# Reshaping an antibody interface against a DUF5659 protein

The starting design is an antibody Fv modelled against the strands and a neighbouring helical surface of the DUF5659 domain-containing protein from Desulfosarcina alkanivorans.

Target: MSVQSQRLETTDIYKSAVFLCNGGRLAGVRFKERKRGIVSFLIEGDGILQVDLDYRNGSAQVNALQLRHTLNHLRDVLFTRLREQGERKHGNRTGGHRSGQAY

Starting design: VH: DVKLVESGGGLVKLGGSLKLSCAASGFTFSSYWMSWVRQTPEKRLELVATIYSVDDQKYHPDTMKGRFTISRDNAKNTLYLQMSSLKSEDTALYYCARDGDTSDAIIAYWGQGTTLTVSS VL: DVVMTQTPLSLPVSLGDPASISCRSSQSLLDSEGNTYLHWYLQKPGQSPKLLIYKVSNRASGVPDKFSGSGSGTDFTLKISRVEAEDQGVYFCSQDFFRPQTFGGGTKLEIK

Backbone model:
Amino acid sequence: MSVQSQRLETTDIYKSAVFLCNGGRLAGVRFKERKRGIVSFLIEGDGILQVDLDYRNGSAQVNALQLRHTLNHLRDVLFTRLREQGERKHGNRTGGHRSGQAY
Amino acid sequence: DVKLVESGGGLVKLGGSLKLSCAASGFTFSSYWMSWVRQTPEKRLELVATIYSVDDQKYHPDTMKGRFTISRDNAKNTLYLQMSSLKSEDTALYYCARDGDTSDAIIAYWGQGTTLTVSS
Amino acid sequence: DVVMTQTPLSLPVSLGDPASISCRSSQSLLDSEGNTYLHWYLQKPGQSPKLLIYKVSNRASGVPDKFSGSGSGTDFTLKISRVEAEDQGVYFCSQDFFRPQTFGGGTKLEIK
């Protein structure tokens, strides 16, 4: 059987950057709390649960310059998504976020 | 209102090909994760594919790889599923789905579905 | 793949009675941040599925408070406090913590 990719979705940009420095890949982003501007990052990769454990235990290792560049990249992605939400606000007033499909 | 309308289903012979479409409206199409989910005649639900919002990265379960390809055209607000080498087990109702705004569910809004029947 | 097991498969219920549906996952759905990625969908007769509850216990927009979800780790429960005719359909649990996302086999709830 092939090794299954695991997902980790987190709002913690520092944890996200550590994962990306350790073989993770940014697969996507989405809003968790639109009015507060909270965005989650979807990170994928083999062994990502072990990296998560290392992060929580204080044993995760990163190259400092790589971490800085990765954080800057994630902030750019976040800023771009927040800018798109501002533009979408006028287009969505006509119906984009109505809850009519819930129950 | 979020609206998802699937089309392109029909009757196809074993080994054939078909492309499904999903017309989307009521939201900024390029900003959302989109999926295809199918419902078999036994009513089981199965993920077919997901396309994400960063660089249109794609995920296909191993059972779908090589035969099915998700794609989208953001200018036309349309999601696609290209299917080839069709098998009888691919007979199902195929749903287009979008992720949630305020929920964490990757599959939160569903269309009405389009039926694919693969004849022997 | 993570296997999602629902019980019962068929649930006949008298009008006005409570109902309870179980879902068990083959692996824990709890992440290191305290999120548990277990969702419930309802497919009413002749309709597509709709999100009912996300992350164990959060009701989707417009879902009445007679629906409640609970559980942790691998064992989850959906409860309906008073079943009405409009609650009939097939209930699915699902996980999207592991790829591929997987669904339970469904529980058909019907008024007897």
């Amino acid at each position: 059987m092939s090794v299954q990719s695991q997902r980790l979705e987190t709002t913690d940009i520092y944890k996200s950057a550590v994962f990306l420095c350790n073989g993770g890949r940014l697969a996507g982003v989405r809003f968790k709390e639109r009015k507060r501007g909270i965005v989650s990052f979807l990170i994928e990769g083999d062994g990502i649960l072990q990296v998560d454990l290392d992060y929580r235990n204080g044993s995760a290792q990163v190259n400092a310059l790589q971490l800085r560049h990765t954080l800057n990249h994630l902030r750019d992605v976040l800023f771009t998504r927040l800018r798109e939400q501002g533009e979408r606000k006028h287009g969505n007033r006509t119906g984009g976020h109505r809850s009519g499909q819930a129950y | 209102d979020v609206k998802l309308v699937e089309s392109g289903g029909g009757l196809v012979k074993l080994g054939g090909s078909l492309k499904l479409s999903c017309a989307a409206s009521g939201f900024t199409f390029s900003s959302y994760w989109m999926s295809w989910v199918r419902q078999t005649p036994e009513k089981r639900l199965e993920l077919v594919a997901t396309i994400y919002s960063v660089d249109d990265q794609k995920y296909h379960p191993d059972t779908m790889k090589g035969r099915f390809t998700i794609s989208r055209d953001n200018a036309k607000n349309t999601l696609y599923l290209q299917m080839s080498s069709l098998k009888s087990e691919d007979t199902a109702l195929y749903y287009c789905a979008r992720d949630g705004d305020t929920s964490d569910a990757i599959i939160a809004y569903w269309g009405q579905g389009t039926t694919l029947t693969v004849s022997s | 793949d993570v296997v999602m097991t629902q019980t019962p498969l068929s649930l006949p219920v008298s009008l006005g009675d409570p109902a309870s549906i179980s879902c068990r996952s083959s692996q824990s759905l709890l992440d290191s941040e305290g999120n548990t990625y277990l969702h419930w969908y309802l497919q009413k007769p002749g309709q597509s599925p709709k999100l009912l509850i996300y992350k164990v216990s959060n009701r989707a927009s417009g879902v009445p408070d007679k629906f409640s979800g609970s559980g942790s780790g691998t064992d989850f429960t959906l409860k309906i406090s008073r079943v009405e005719a409009e609650d009939q359909g097939v209930y699915f649990c699902s996980q999207d913590f592991f790829r591929p996302q997987t669904f339970g086999g469904g529980t058909k709830l019907e008024i007897k």

Binder residues carry H: (heavy) or L: (light), target residues have no prefix, and numbering runs sequentially along each chain. All structures and binding outcomes here are computed rather than measured.

In CDR-H3, H:Asp99, H:Asp101 and H:Asp104 form salt bridges with Arg30, Arg34 and Lys32, respectively. H:Trp33 rests on Leu42 and H:Tyr52 on Ala27. The light chain pairs L:Glu33 with Lys15, L:Asp96 with Arg7 and L:Arg99 with Glu44. Each mutant is built from, and compared with, the incumbent: the best design so far.

## H:p.Gly100Leu, L:p.Glu33Trp, L:p.Phe97Met

Think of these changes as a large predicted downgrade to binding. H:Gly100 and L:Phe97 only graze the target, whereas L:Glu33 hydrogen-bonds to Thr10 and pairs with Lys15. Tryptophan cannot supply that charge, a plausible cost, but the mutant has no reliable placement to inspect.

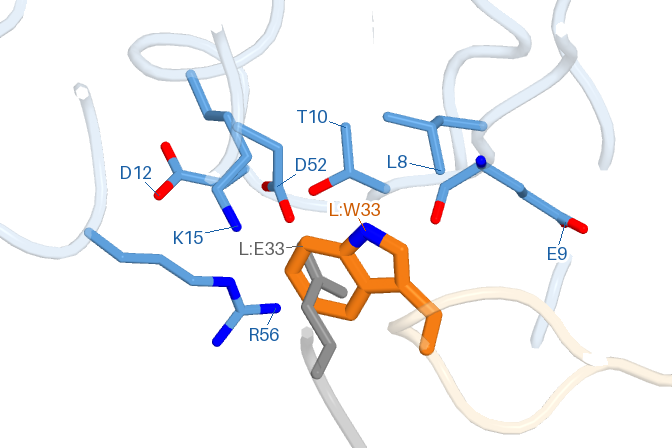
L:p.Glu33Trp near Thr10 and Lys15, with the old side chain gray, the new one orange and target residues blue. Dashes in these pictures mark polar contacts in a single prediction; the discussion ignores those that don't recur across predictions.

## H:p.Gln57Leu, H:p.Ala105Leu, L:p.Arg99Ser

Swap in this trio and the binder ends up much weaker in the prediction, with no convincing pose. Leucine cannot reproduce the hydrogen bond from H:Gln57 to Arg25, nor serine the salt bridge to Glu44. H:Leu105 also adds bulk where the backbone meets Arg30.

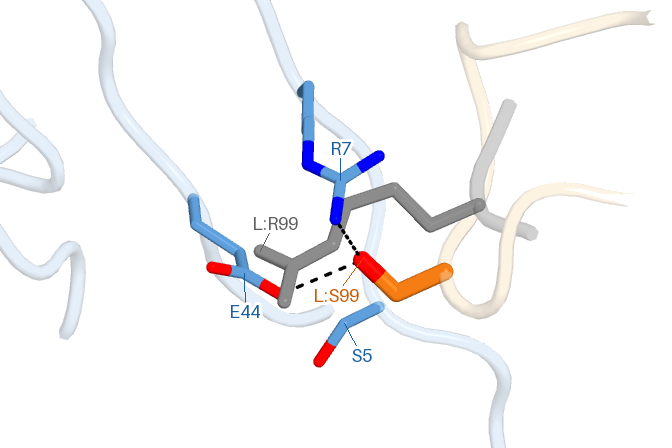
L:p.Arg99Ser with Ser5, Arg7 and Glu44.

## H:p.Tyr52Thr, H:p.Gln57Phe, H:p.Ile106Leu

After these changes, the binder is expected to show a large loss in affinity. The incumbent's residues cover Ala27, hydrogen-bond to Arg25 and lean on Arg7, respectively. The new contacts are uncertain, but removing a ring and a polar amide may undermine CDR-H2's hold.

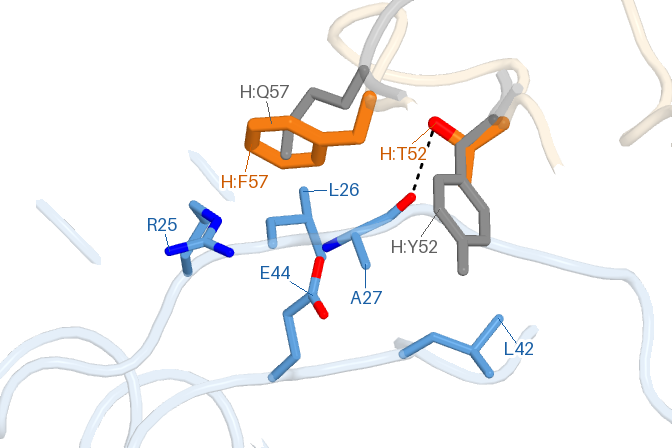
H:p.Gln57Phe and H:p.Tyr52Thr beside Arg25, Ala27 and Glu44.

## H:p.Ser53Tyr, H:p.Gly100Ser, H:p.Ala105Gly

Carrying these changes, the binder is predicted to be far stronger, and it becomes the incumbent. Where H:Ser53 merely brushes Gly28, tyrosine lies against Gly28 and Arg81 and hydrogen-bonds to the Val29 backbone. A flat ring suits the exposed surface at a glycine, while its hydroxyl can reach the main chain.

H:Ser100 has no lasting contact, and H:Gly105 gives up a backbone bond to Arg30. The pose shifts, bringing H:Trp33 onto Arg7 but breaking the H:Asp99 salt bridge. Tyrosine is a tempting explanation, though its share cannot be separated from the others.

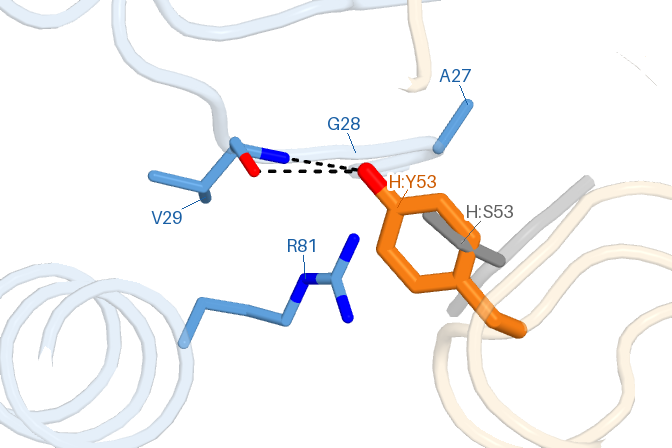
H:p.Ser53Tyr with Gly28, Val29 and Arg81.

## H:p.Tyr53Thr, L:p.Asp31Tyr, L:p.Arg99Ser

Once these changes are made, the binder is predicted to hold the target far more loosely. No dependable pose emerges. Threonine lacks the reach of H:Tyr53, serine cannot form the Glu44 salt bridge, and tyrosine adds bulk where L:Asp31 meets Leu8; any could contribute.

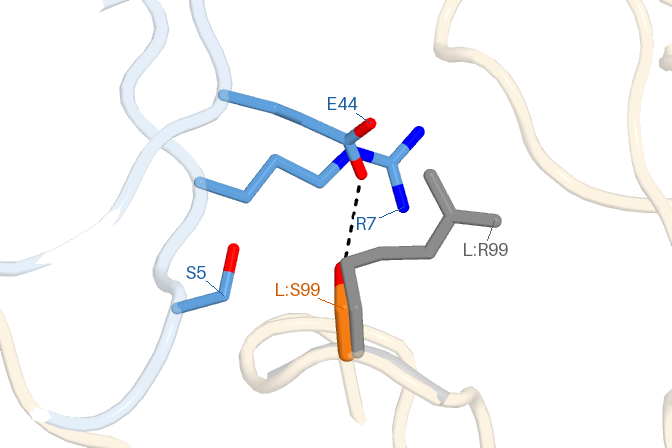
L:p.Arg99Ser alongside Ser5, Arg7 and Glu44.

## H:p.Tyr53Pro, H:p.Ser103Ile, L:p.Phe97Tyr

Think of this set as a steep downgrade in modelled binding. Proline loses the contacts of H:Tyr53, and isoleucine forfeits the hydrogen bonds from H:Ser103 to Arg81 and Arg88. L:Tyr97 holds Arg7 just as phenylalanine does despite a shifted pose, so suspicion falls on the heavy chain.

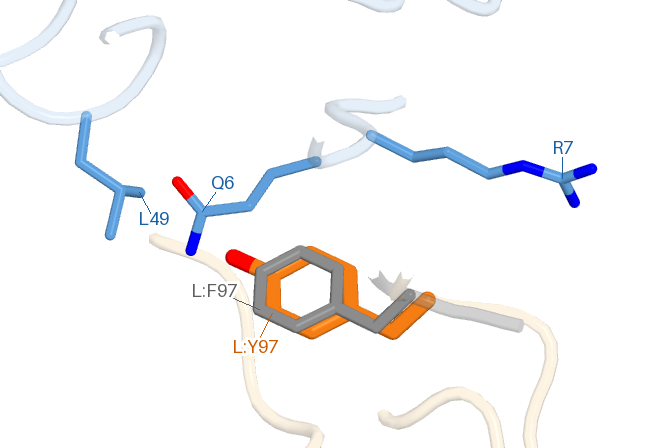
L:p.Phe97Tyr with Gln6, Arg7 and Leu49.

## H:p.Tyr32Asp, H:p.Tyr109Ile, L:p.Phe98Met

Swap these in and the binder ends up weaker by prediction. H:Asp32 trades tyrosine's hold on Arg88 for salt bridges to Arg30 and Arg81. L:Met98 keeps Gln6 but loses Gln4, while H:109 makes no steady contact either way. The pose shifts and contacts with Ala27 are lost, suggesting that the new charge pairs do not repay the poorer fit.

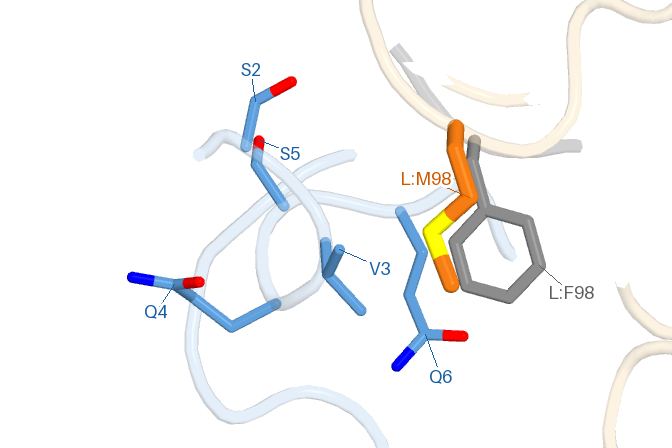
L:p.Phe98Met beside Gln4, Ser5 and Gln6.

## H:p.Asp101Gly, L:p.Asp31Asn, L:p.Phe98Arg

After these changes, computed affinity falls sharply. H:Asp101 is peripheral in the incumbent, but L:Asp31 touches Leu8 and L:Phe98 covers Gln4 and Gln6. The mutant cannot be placed reliably. Each change makes it more positive, which may suit this arginine-rich site poorly.

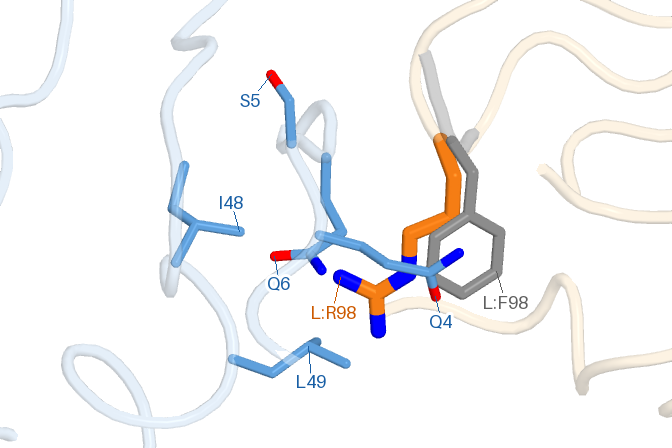
L:p.Phe98Arg, laid onto the earlier design's pose, near Gln4, Gln6 and Leu49.

## H:p.Tyr52Leu, H:p.Asp101Thr, L:p.Tyr37His

Carrying this combination, the binder is expected to be much weaker than the incumbent. H:Tyr52 lies against Ala27 and hydrogen-bonds to Glu44; L:Tyr37 lies against Arg7 and bonds to the Glu9 backbone. Shorter replacements may fail to do both jobs, though no trustworthy pose confirms this.

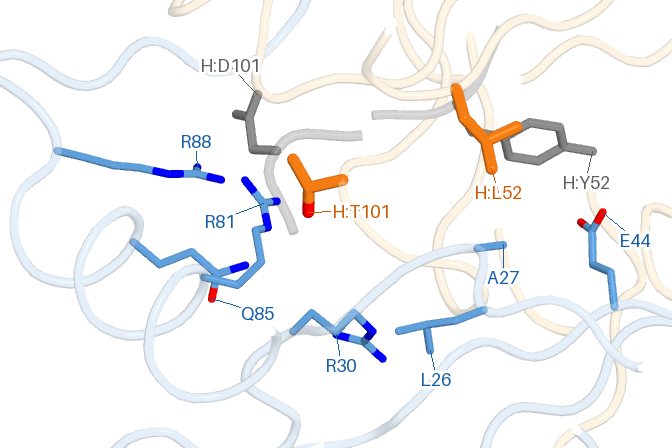
H:p.Asp101Thr and H:p.Tyr52Leu, laid onto the earlier design's pose, with Ala27, Glu44 and Arg88.

## H:p.Val54Thr, H:p.Asp104Lys, L:p.Asp31Gln

Once these changes are in, modelled binding is far looser and the placement uncertain. Lysine puts a positive charge where H:Asp104 rests against Arg30, so repulsion is plausible. The other changes may disturb packing against Leu26, Ala27 and Leu8.

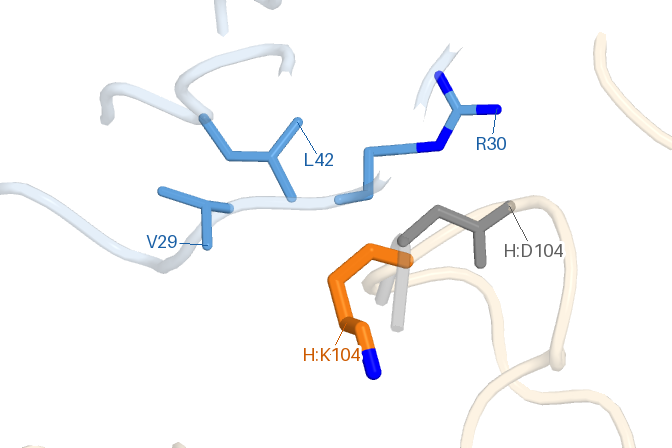
H:p.Asp104Lys with Val29, Arg30 and Leu42.

## H:p.Tyr32Phe, H:p.Asp101Glu, L:p.Phe97Leu

Think of these changes as roughly neutral for predicted binding; the incumbent stays. H:Phe32 loses tyrosine's grip on Arg88, while H:Glu101 gains a backbone hydrogen bond to Arg30. L:Leu97 keeps the backbone bond with Arg7 and moves its packing to Gln6. CDR-L1 loses bonds to Glu9 and Thr10, so gains and losses may cancel.

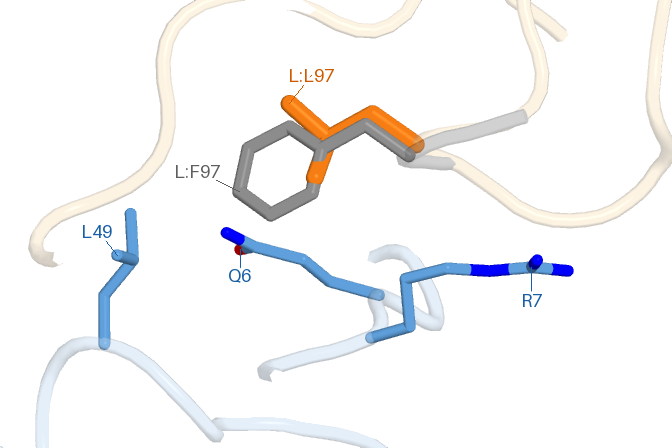
L:p.Phe97Leu beside Gln6, Arg7 and Leu49.

## H:p.Tyr52Ser, L:p.Asp31Glu, L:p.Phe98Tyr

Swap in this group and predicted binding ends up much weaker, without a credible pose. Serine removes the ring that spans Ala27 and Glu44. The light-chain changes look conservative, but they lengthen side chains already touching Leu8, Gln4 and Gln6, so they remain suspects.

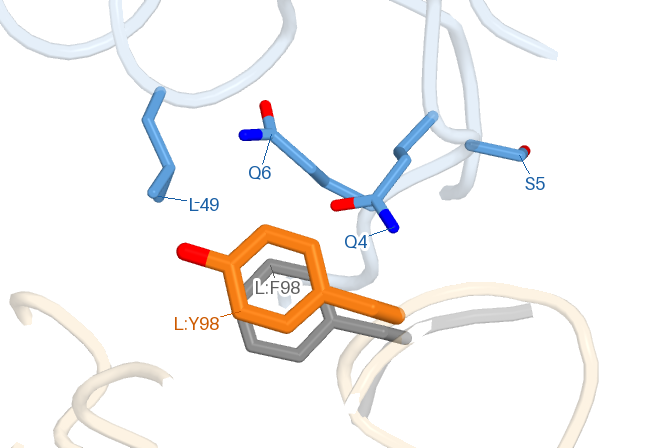
L:p.Phe98Tyr with Gln4, Gln6 and Leu49.

## H:p.Ser31Ala, H:p.Ser103Trp, L:p.Glu33Asn

After these changes, the binder shows a predicted loss in affinity. H:Ala31 retains the backbone bond to Arg81. H:Trp103 exchanges serine's hydrogen bonds for a backbone bond with Val29 and broad packing across Val29, Arg81, Glu84 and Arg88. L:Asn33 bonds to the Glu9 backbone but gives up Thr10 and Lys15. As the pose shifts, packing against Arg7, Leu8 and Ala27 also suffers, perhaps outweighing the added surface.

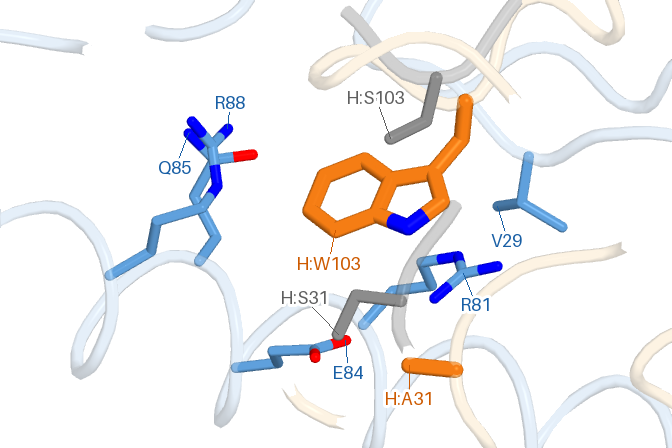
H:p.Ser103Trp and H:p.Ser31Ala with Val29, Arg81, Glu84 and Arg88.

## H:p.Tyr53Asp, L:p.Asp31Tyr, L:p.Arg99Gly

Carrying these changes, the binder is modelled as far weaker. H:Asp53 replaces aromatic packing with salt bridges to Arg30 and Arg81, and L:Tyr31 reaches beyond Leu8 to Leu49 and Asp52. However, L:Gly99 loses Glu44, keeping only the backbone bond with Ser5, and L:Ser32 and L:Glu33 lose hydrogen bonds. New salt bridges must pay for shedding water, which may explain why they fail to compensate.

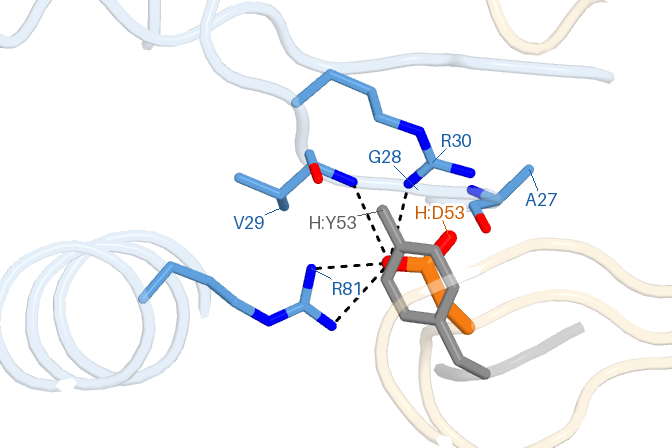
H:p.Tyr53Asp with Ala27, Arg30 and Arg81.

## L:p.Tyr37Pro, L:p.Phe98Pro, L:p.Arg99Glu

Once these changes are made, the binder is expected to bind more loosely. It takes a different pose, in which neither proline keeps the contacts of the ring it replaces. L:Glu99 pairs with Arg7 instead of holding Ser5 and Glu44, apparently too little in return.

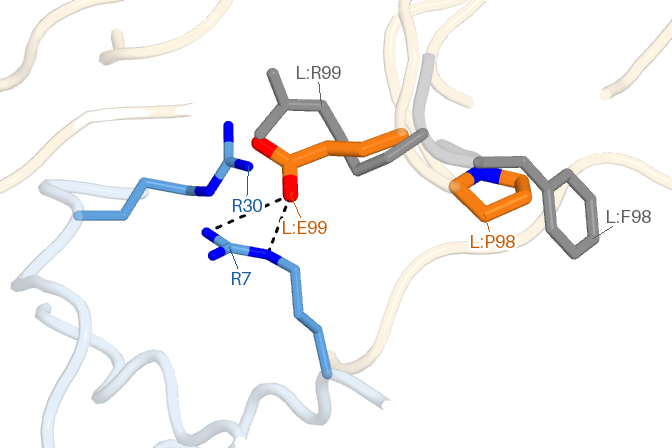
L:p.Arg99Glu and L:p.Phe98Pro near Arg7 and Arg30, with the old binder laid onto the new pose.

## H:p.Asp56Asn, L:p.Phe97His, L:p.Gln101Glu

Think of these changes as a predicted upgrade to binding; all three pass into the new incumbent. L:Glu101 forms a salt bridge with Arg7 where glutamine has no lasting contact. L:His97 preserves the backbone pairing with Arg7, adds a side-chain hydrogen bond to that backbone and rests against Leu8. H:56 remains without a steady partner.

The pose shifts, giving H:Thr102 a backbone bond with Phe31 while H:Tyr53 leaves Gly28 and Val29. Better polar matching around Arg7 is a reasonable explanation, though no change is tested alone.

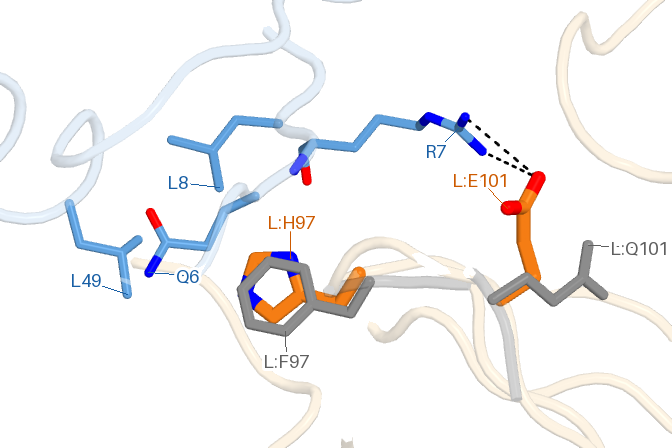
L:p.Phe97His and L:p.Gln101Glu with Gln6, Arg7 and Leu8.

## H:p.Tyr53Arg, H:p.Gly105Phe, L:p.Glu33Asp

Swap in these changes and the binder ends up with far weaker computed binding and no reliable pose. Arginine may repel Arg81, against which H:Tyr53 rests. Phenylalanine may crowd the space beside Arg7 and Arg30, and the shorter aspartate may struggle to reach Thr10 and Lys15.

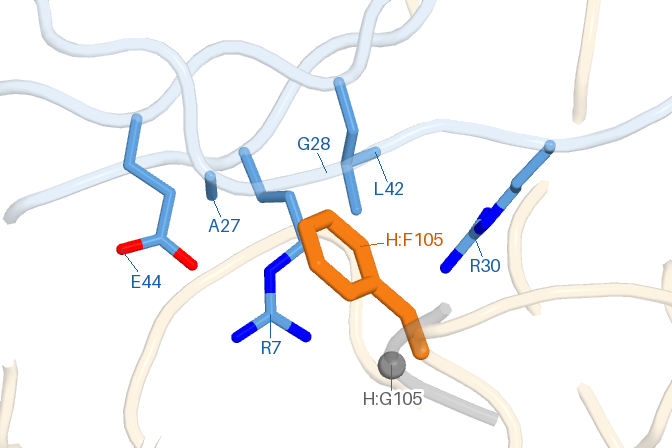
H:p.Gly105Phe, laid onto the earlier design's pose, among Arg7, Arg30 and Leu42.

## The resulting design

The best design carries H:p.Ser53Tyr, H:p.Asp56Asn, H:p.Gly100Ser, H:p.Ala105Gly, L:p.Phe97His and L:p.Gln101Glu. Its predicted binding is far better than the starting design's, with moderate confidence in the modelled interface.

Final sequence: VH: DVKLVESGGGLVKLGGSLKLSCAASGFTFSSYWMSWVRQTPEKRLELVATIYYVDNQKYHPDTMKGRFTISRDNAKNTLYLQMSSLKSEDTALYYCARDSDTSDGIIAYWGQGTTLTVSS VL: DVVMTQTPLSLPVSLGDPASISCRSSQSLLDSEGNTYLHWYLQKPGQSPKLLIYKVSNRASGVPDKFSGSGSGTDFTLKISRVEAEDQGVYFCSQDHFRPETFGGGTKLEIK

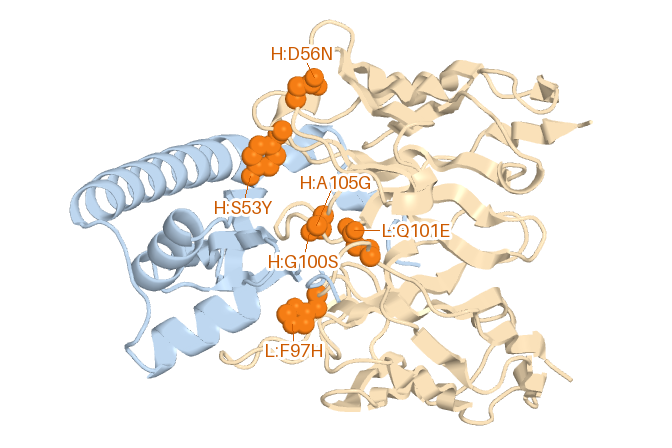
The whole final complex, with the target pale blue, the binder pale orange and side chains that differ from the start as orange spheres.

## What this target wants

Because changes come in groups, each preference is an inference. The predictions favor acids facing the target's basic residues: L:Asp96 and L:Glu101 at Arg7, and L:Glu33 at Lys15. Glu44 calls for the opposite charge, supplied by L:Arg99.

They also favor backbone pairing with the target's strands, through L:His97 at Arg7, H:Asp104 at Val29 and H:Thr102 at Phe31. Aromatic rings provide the surrounding packing: H:Trp33 and H:Tyr52 around Ala27, H:Tyr53 on Arg81, L:Tyr37 along Leu8 and Glu9, and L:Phe98 over Gln4 and Gln6. Light-chain framework contacts with the target's terminal Tyr103 also appear, but go untested.

The predictions argue for keeping H:105 small and L:Asp31 in place, and against shrinking the CDR-H2 tyrosines, stripping the charge from L:Glu33 or L:Arg99, or adding positive charge near Arg30 and Arg81. A new salt bridge looks most promising where it adds to the existing packing without sacrificing it.